Scientist: The target is the DUF285 domain-containing protein from the Mycoplasma mycoides group: MSKVKSLYNTFAGAVSFNRNISNWVTSNVENMQGTFSRAKSFSQNLSKWDVKKVIITKDFNKEVQNTFGNENLPKFNISITYSK

The starting antibody Fv, numbered sequentially along each chain, is: VH: QVQLQQSGPELVRPGVSVKISCKGSGYTFTDAIVHWVKQSHAKSLEWIGVFLIIFNFANYNQKFKGRATMTVDKSSSTAYMELARLTSEDSAIYYCARGLMDNYDPLLPDYWGQGTSVTVSS VL: DIVLTQSPASLAVSLGQRATISCRASESLSGYVGDNLNWFQQKPGQPPKLLISAASKRASGVPARFIGSGSGTDFSLNIHPVEEDDTAMYFCQQYLSTPLTFGGGTKLEIK

Structure prediction before any mutation:
């Protein structure tokens, strides 16, 4: 089993990151808060990520919704909310 | 007990590279991430980057990208940071620090190595 | 980059009194579970040691006299009562966004 339970802020502020990580095992991840916040170059397709256990999505793609959003997002069971 | 043991002091000439090791024990090395941090003049702390061991992936501070190379050897539970083209401004203490991917705060640097002093002399 | 401004740069406090160190962030560090701010203690010749995570959560083995507080952009570390062993540098550090950044440090001395 994958032991990864959190991707909290993992690529936050990583302005040049755009590597294909669609094959990562995410099935046990519970926290995706801020994972790609301000990740200004990221545009990979993560719609196949297993997000069944994700309970925290706040700021997942904050400030990059125009370049990383919509059909490329993981299919979260809960809405993404954004801090003000 | 969690321990990060770093390699010993380095005295080098300008223009060469240094490679610092950081051996982790007391935890599952592949569940962790490793930060590298520079401390100049005992007060100024700069984050070099983080290596996500399970993903074999490095995220660098742009300030060090192209000069710093972070790697790991999983079989020996050892992380490495190599810094190239050294100048006197690279004279500092370099730390490794651990975070865990199975925490809610994986970027939290909870345990630190003892530090490796690098002195660049002309 | 998120800038952390610590004050004061140095502080001399009598044994048994209160030391207060502040850290101001250039943008809000607010998070879902807590604010994304750590406090570290660094004694001479030693690596930094985690005191406080999530602005207010004491690390294992840290005495109750170390209290972190604040939210958003304004944070403080209070040490009361101050003991001789508390002579050290203290750093705040944010983990909301990469690059991770540190405050400039505060030197605490017992007078």
């Amino acid at each position: 089993m994958s032991k990864v339970k959190s991707l909290y802020n993992t690529f936050a502020g990583a302005v040049s990151f755009n590597r294909n990580i669609s094959n990562w095992v995410t099935s046990n991840v519970e926290n995706m808060q801020g994972t790609f916040s301000r990740a200004k170059s990221f545009s990979q397709n993560l719609s196949k990520w297993d997000v069944k256990k994700v309970i925290i999505t706040k700021d997942f793609n904050k400030e990059v919704q125009n370049t990383f959003g919509n059909e490329n997002l993981p299919k979260f069971n809960i809405s993404i909310t954004y801090s003000k | 007990q969690v321990q990060l043991q770093q390699s010993g002091p380095e005295l080098v000439r300008p223009g060469v590279s240094v490679k610092i090791s950081c051996k982790g024990s007391g935890y599952t090395f592949t569940d962790a991430i490793v930060h590298w941090v520079k401390q100049s003049h005992a007060k100024s702390l700069e984050w070099i980057g983080v290596f996500l061991i399970i993903f074999n992936f490095a995220n660098y501070n742009q300030k060090f990208k192209g000069r710093a190379t972070m790697t790991v050897d999983k079989s020996s539970s050892t992380a490495y940071m190599e810094l190239a083209r050294l100048t006197s401004e690279d004279s500092a203490i370099y730390y490794c620090a651990r975070g865990l991917m199975d925490n809610y705060d994986p970027l939290l640097p909870d345990y630190w190595g003892q530090g490796t002093s690098v002195t660049v002399s002309s | 980059d998120i800038v952390l401004t610590q004050s004061p740069a140095s502080l001399a406090v009598s044994l048994g009194q209160r030391a207060t160190i502040s850290c101001r962030a250039s943008e809000s560090l607010s998070g879902y579970v807590g604010d994304n701010l750590n406090w570290f203690q660094q004694k001479p010749g030693q690596p930094p040691k985690l005191l406080i995570s999530a602005a207010s959560k004491r690390a294992s083995g840290v005495p109750a006299r170390f209290i972190g507080s604040g939210s958003g952009t304004d944070f403080s570390l209070n040490i009361h009562p101050v003991e001789e062993d508390d002579t050290a540098m203290y750093f705040c550090q944010q983990y909301l966004s990469t690059p991770l950044t540190f405050g400039g440090g505060t030197k605490l001395e017992i007078k």

Every structure and every verdict on binding here comes from prediction rather than measurement.

The first trial makes heavy-chain F57->W and M101->Y. F57 rests against target F11, F17 and R19, and M101 against target V4. What happens?

Colleague: Predicted binding is much weaker, and no reliable pose emerges. One of the larger rings may not fit. The starting design remains the reference.

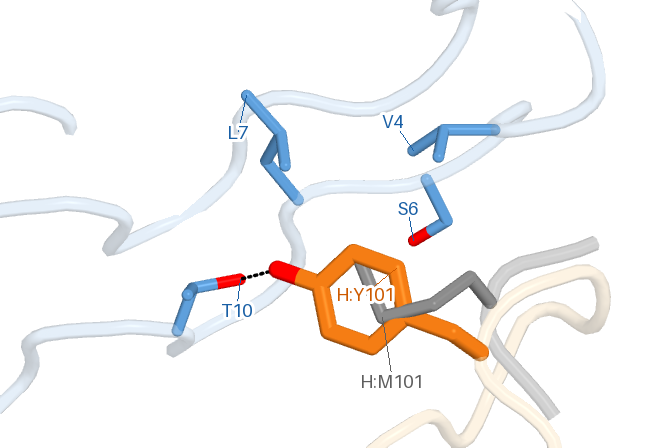
Heavy-chain M101->Y near target V4, S6, L7 and T10, with the old side chain gray, the new orange and target residues blue. The close-ups each come from a single predicted structure, whose polar contacts are dashed; the text goes by what most predictions agree on, which may be fewer bonds.

Scientist: What about heavy-chain F57->Y and L107->E with light-chain G31->L? F57 has those same contacts, L107 meets target N9, and G31 grazes target Q33.

Colleague: Computed binding goes down. The pose is uncertain, so contacts cannot explain why.

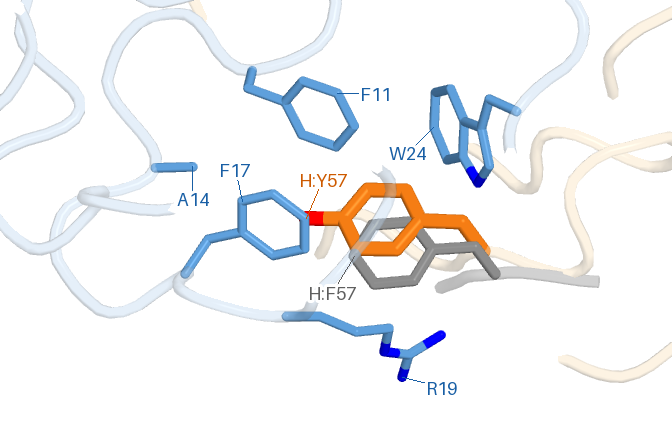
Heavy-chain F57->Y near target F11, F17, R19 and W24.

Scientist: Next come heavy-chain D31->Q and Y104->N with light-chain G31->H. D31 forms a salt bridge with target K3; Y104 hydrogen-bonds to target S6 and E30 and touches N31.

Colleague: This is expected to reduce affinity. There is no dependable pose, though losing the charge pair could contribute.

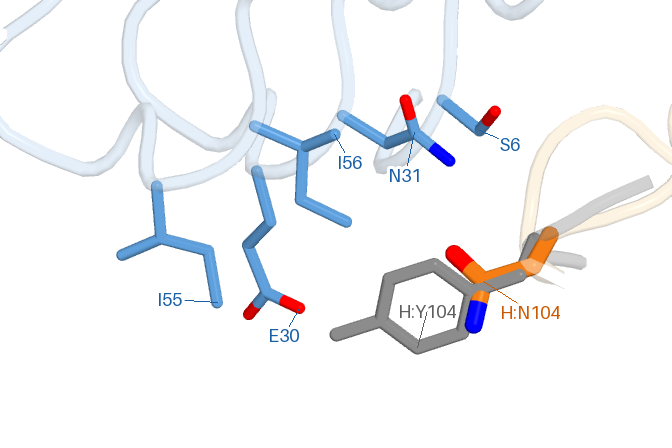
Heavy-chain Y104->N near target S6, E30 and N31.

Scientist: And heavy-chain L52->G with light-chain Y95->F? L52 skims target T10, F11 and W24, while Y95 contacts target Y8 and bonds to N9 through its backbone.

Colleague: Predicted affinity decreases sharply, leaving the pose unresolved. Glycine might loosen CDR-H2, but the mutations are not separated.

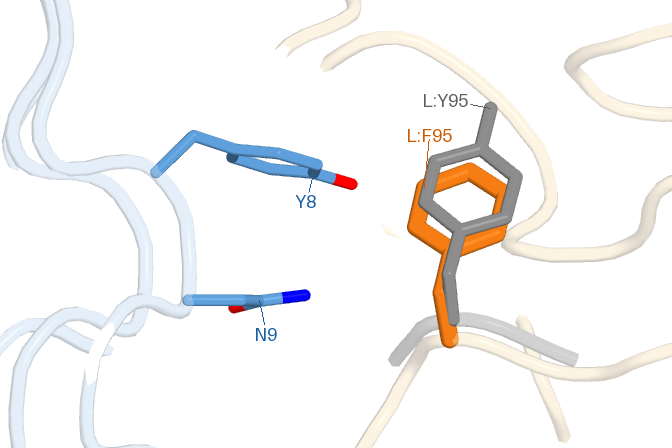
Light-chain Y95->F, laid onto the earlier pose, near target Y8 and N9.

Scientist: Now take heavy-chain M101->F and D102->S with light-chain S97->F. M101 contacts target V4, D102 brushes target K3 and K5, and S97 brushes target A12 and G13.

Colleague: Predicted binding is stronger, making this the reference. F101 touches target V4 and L7 and pairs backbones with K5 and S6, while S102 stays peripheral. F97 covers target A12, G13, S37 and R38, and the extra buried surface plausibly helps.

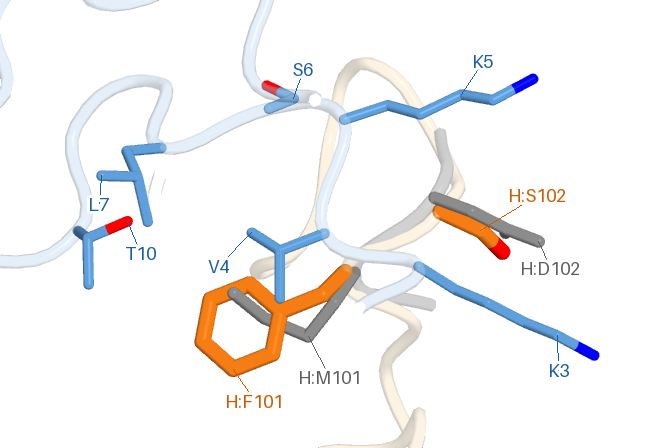
Heavy-chain M101->F and D102->S near target K3, V4, K5, S6 and L7.

Scientist: What of heavy-chain F55->Y with light-chain N36->D and T98->L? F55 lies against target V4 and W24, N36 hydrogen-bonds to target Y8, and T98 to the target backbone at A12 and A14.

Colleague: Computed binding goes up, and all three carry forward. Y55 adds a hydrogen bond to target V25's backbone, and D36 adds one to target N9. L98 trades side-chain bonds for packing against target F11. Any of these could contribute.

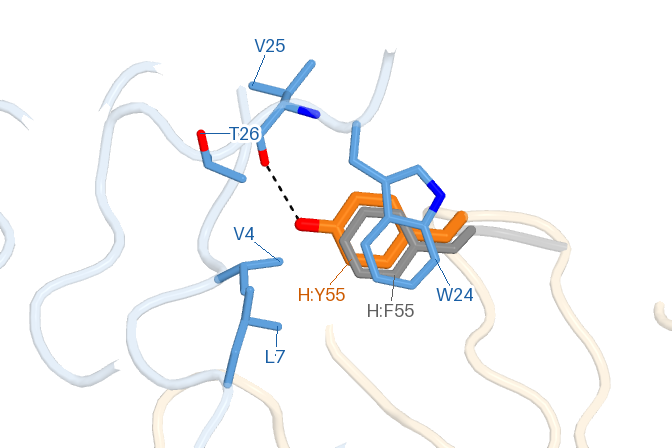
Heavy-chain F55->Y near target V4, W24 and V25.

Scientist: Then heavy-chain Y55->V and P106->L, replacing that tyrosine and a proline resting on target S6?

Colleague: Predicted binding is essentially unchanged, so the reference stays. The pose shifts: V55 meets target F17 and W24 and bonds through its backbone to R19, while L106 meets target T10. New contacts seem to offset lost ones.

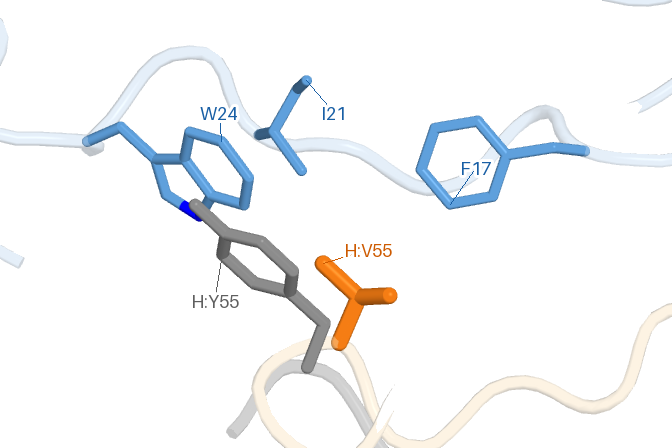
Heavy-chain Y55->V, with the old binder laid onto the new pose, near target F17, I21 and W24.

Scientist: How about heavy-chain I54->M, N59->D and L107->F? I54 contacts target V4, N59 grazes target F11, and L107 now only skims target N9 and T10.

Colleague: These are expected to reduce affinity greatly. Without a trustworthy pose, the cause is unclear.

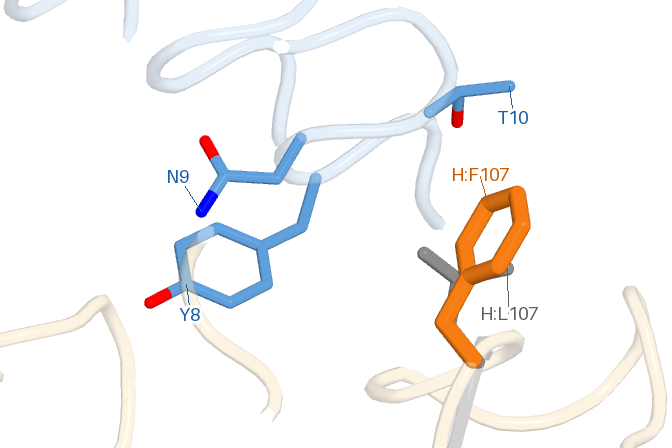
Heavy-chain L107->F near target Y8, N9 and T10.

Scientist: Suppose heavy-chain Y55->F and F101->M restore the starting residues. Both currently touch target V4 and hydrogen-bond to the target backbone.

Colleague: Predicted affinity holds about level, and the reference stands. The bond to target V25 disappears, but M101 keeps the backbone pairing. Neither Y55 nor F101 seems essential, so their companion mutations may explain the earlier gains.

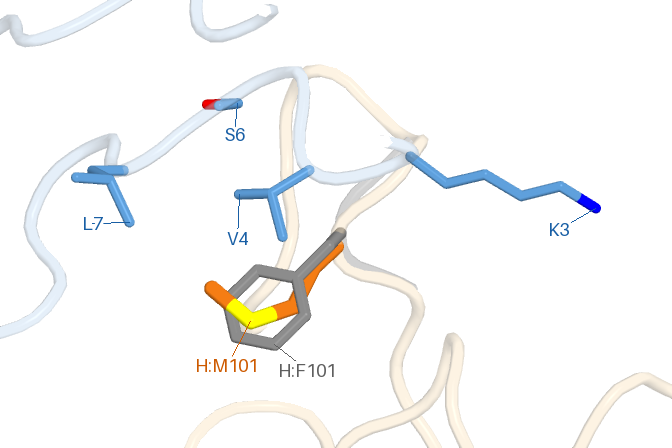
Heavy-chain F101->M near target K3, V4, S6 and L7.

Scientist: Next are heavy-chain F57->I and N59->L. F57 now sits among target F11, F17, R19, I21 and W24, while N59 hardly reaches F11.

Colleague: Computed binding barely moves, and neither is kept. I57 retains target F11, F17 and W24, and L59 covers F11 and F17. Two aliphatic side chains may substitute for one ring.

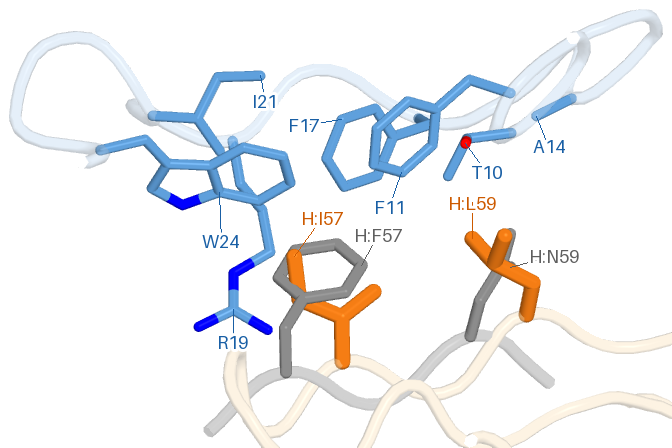
Heavy-chain F57->I and N59->L near target F11, F17, R19, I21 and W24.

Scientist: And heavy-chain Y104->F with light-chain L98->Q? Y104's backbone bonds to target S6; L98 touches target F11 and pairs backbones with A12.

Colleague: Predicted affinity increases, giving a new reference. Both backbone bonds persist, and Q98 adds a hydrogen bond to target T10's backbone. Its amide probably suits that polar edge, though F104 may also contribute.

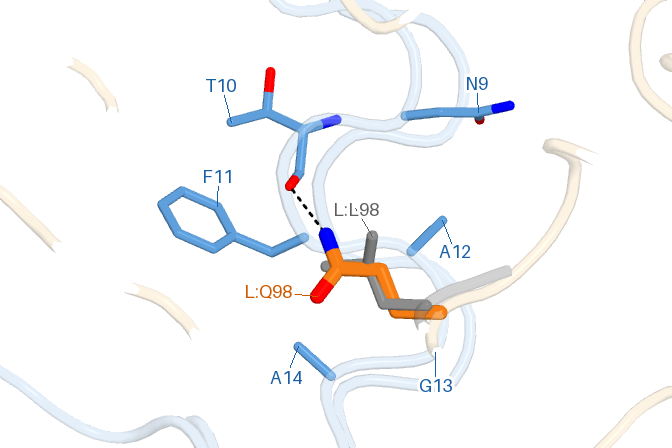
Light-chain L98->Q near target T10, F11 and A12.

Scientist: What follows from heavy-chain D105->N with light-chain D36->N and Q98->L? D105 touches target Y8, D36 bonds to target Y8 and N9, and Q98 to target T10 and A12.

Colleague: Predicted binding is greatly reduced. N105 still touches target Y8, but N36 loses the N9 bond and Y8 packing, and L98 loses the T10 bond. This polar network probably matters.

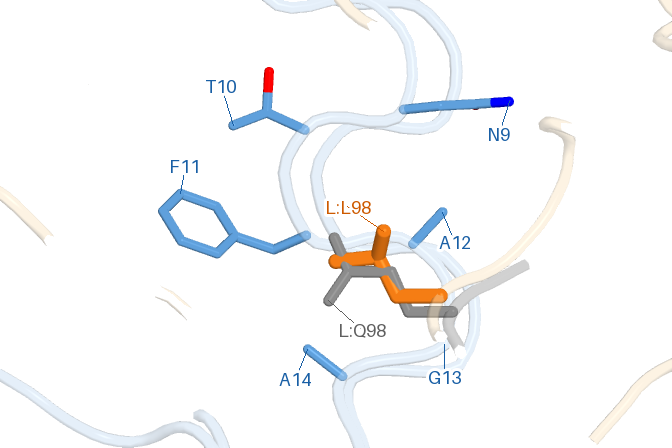
Light-chain Q98->L near target N9, T10, F11 and A12.

Scientist: Now heavy-chain D105->R and light-chain G34->P. D105 lies against target Y8, and G34 has no lasting target contact.

Colleague: The pair is expected to enhance affinity and joins the reference. R105 both touches and hydrogen-bonds to target Y8, perhaps thanks to its longer reach. P34 still makes no stable contact but might stiffen CDR-L1.

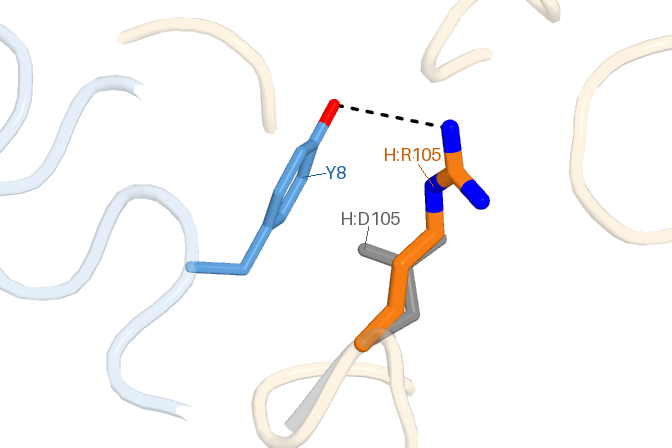
Heavy-chain D105->R beside target Y8.

Scientist: Consider heavy-chain F101->P and R105->D with light-chain Q98->L. F101 pairs backbones with target K5 and S6, R105 bonds to target Y8, and Q98 to target T10 and A12.

Colleague: Computed binding goes down steeply, with no credible pose. Proline lacks a backbone hydrogen to donate and may disrupt the pairing, while the other mutations probably remove hydrogen bonds too.

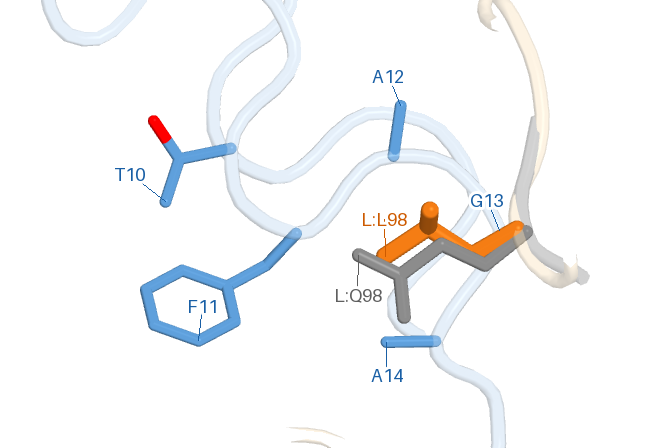
Light-chain Q98->L, laid onto the earlier pose, near target T10, F11 and A12.

Scientist: What about light-chain Y32->L, L96->I and F97->Q? Y32 contacts target Q33, L96 grazes target N9 and A12, and F97 covers target A12, G13, S37 and R38.

Colleague: Predicted binding is weaker. L32 keeps its contact and I96's backbone bonds to target N9. Q97 bonds to target R38 but packs only against A12, and heavy-chain R105 loses its bond to target Y8. Reduced aromatic coverage may be responsible.

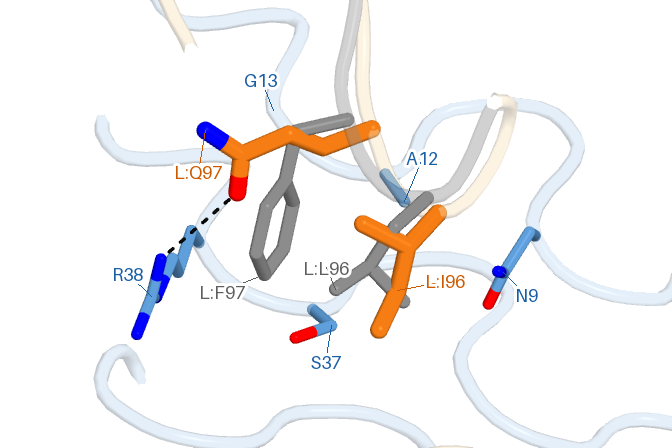
Light-chain F97->Q and L96->I near target N9, A12, G13, S37 and R38.

Scientist: And heavy-chain F57->Y with light-chain G31->Q? F57 occupies the patch around target F11 and W24, while G31 now skims target K58, D59 and S83.

Colleague: Predicted affinity decreases. Q31 gains bonds to target S37 and S83, but Y57 loses target I21 and W24. A hydroxyl may suit that greasy patch poorly.

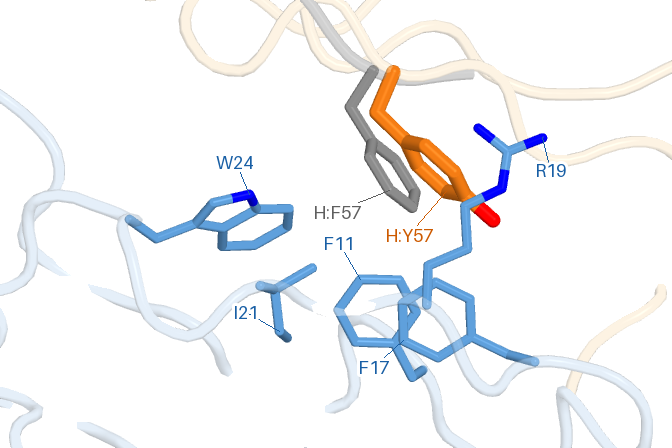
Heavy-chain F57->Y near target F11, F17, R19, I21 and W24.

Scientist: How do heavy-chain I54->L and F57->Y fare with light-chain Y32->S? I54 touches target V4, F57 that same patch, and Y32 target Q33.

Colleague: Predicted binding is reduced. L54 scarcely reaches target V4, S32 bonds to target Y8 instead, and Y57 again loses target I21 and W24. The repetition points toward Y57, although it never appears alone.

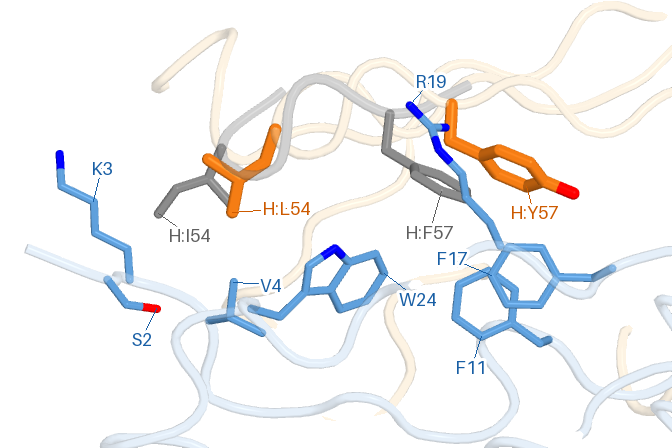
Heavy-chain F57->Y and I54->L near target V4, F11, F17, R19 and W24.

Scientist: Which design comes out best overall?

Colleague: The one carrying heavy-chain F55->Y, M101->F, D102->S, Y104->F and D105->R, with light-chain G34->P, N36->D, S97->F and T98->Q. Its modelled interface is confident, and predicted binding is much stronger than at the start: VH: QVQLQQSGPELVRPGVSVKISCKGSGYTFTDAIVHWVKQSHAKSLEWIGVFLIIYNFANYNQKFKGRATMTVDKSSSTAYMELARLTSEDSAIYYCARGLFSNFRPLLPDYWGQGTSVTVSS VL: DIVLTQSPASLAVSLGQRATISCRASESLSGYVPDDLNWFQQKPGQPPKLLISAASKRASGVPARFIGSGSGTDFSLNIHPVEEDDTAMYFCQQYLFQPLTFGGGTKLEIK

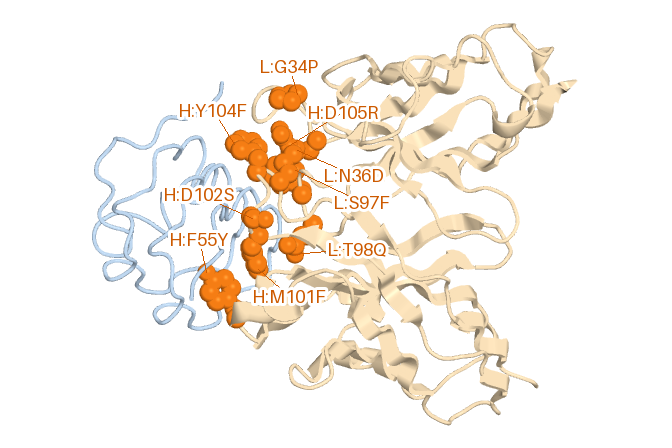
The final complex, with the target pale blue, the binder pale orange and side chains that differ from the start as orange spheres.

Scientist: So what does this target want from a binder?

Colleague: The mutations come in groups, so individual preferences are inferences. The predictions favor hydrophobic packing around target F11, F17 and W24, supplied by heavy-chain F57 or by I57 with L59, and an aromatic ring at light-chain 97. Along target Y8 to A12, they favor hydrogen-bonding side chains: heavy-chain R105 and light-chain D36 and Q98. Heavy-chain 55 tolerates some variety, and 101 can be phenylalanine or methionine, both preserving the backbone pairing with target K5 and S6.

They disfavor combinations that put tyrosine or tryptophan at heavy-chain 57, proline or tyrosine at 101, or glycine at 52, and those that strip the polar contacts from light-chain 36 and 98 together.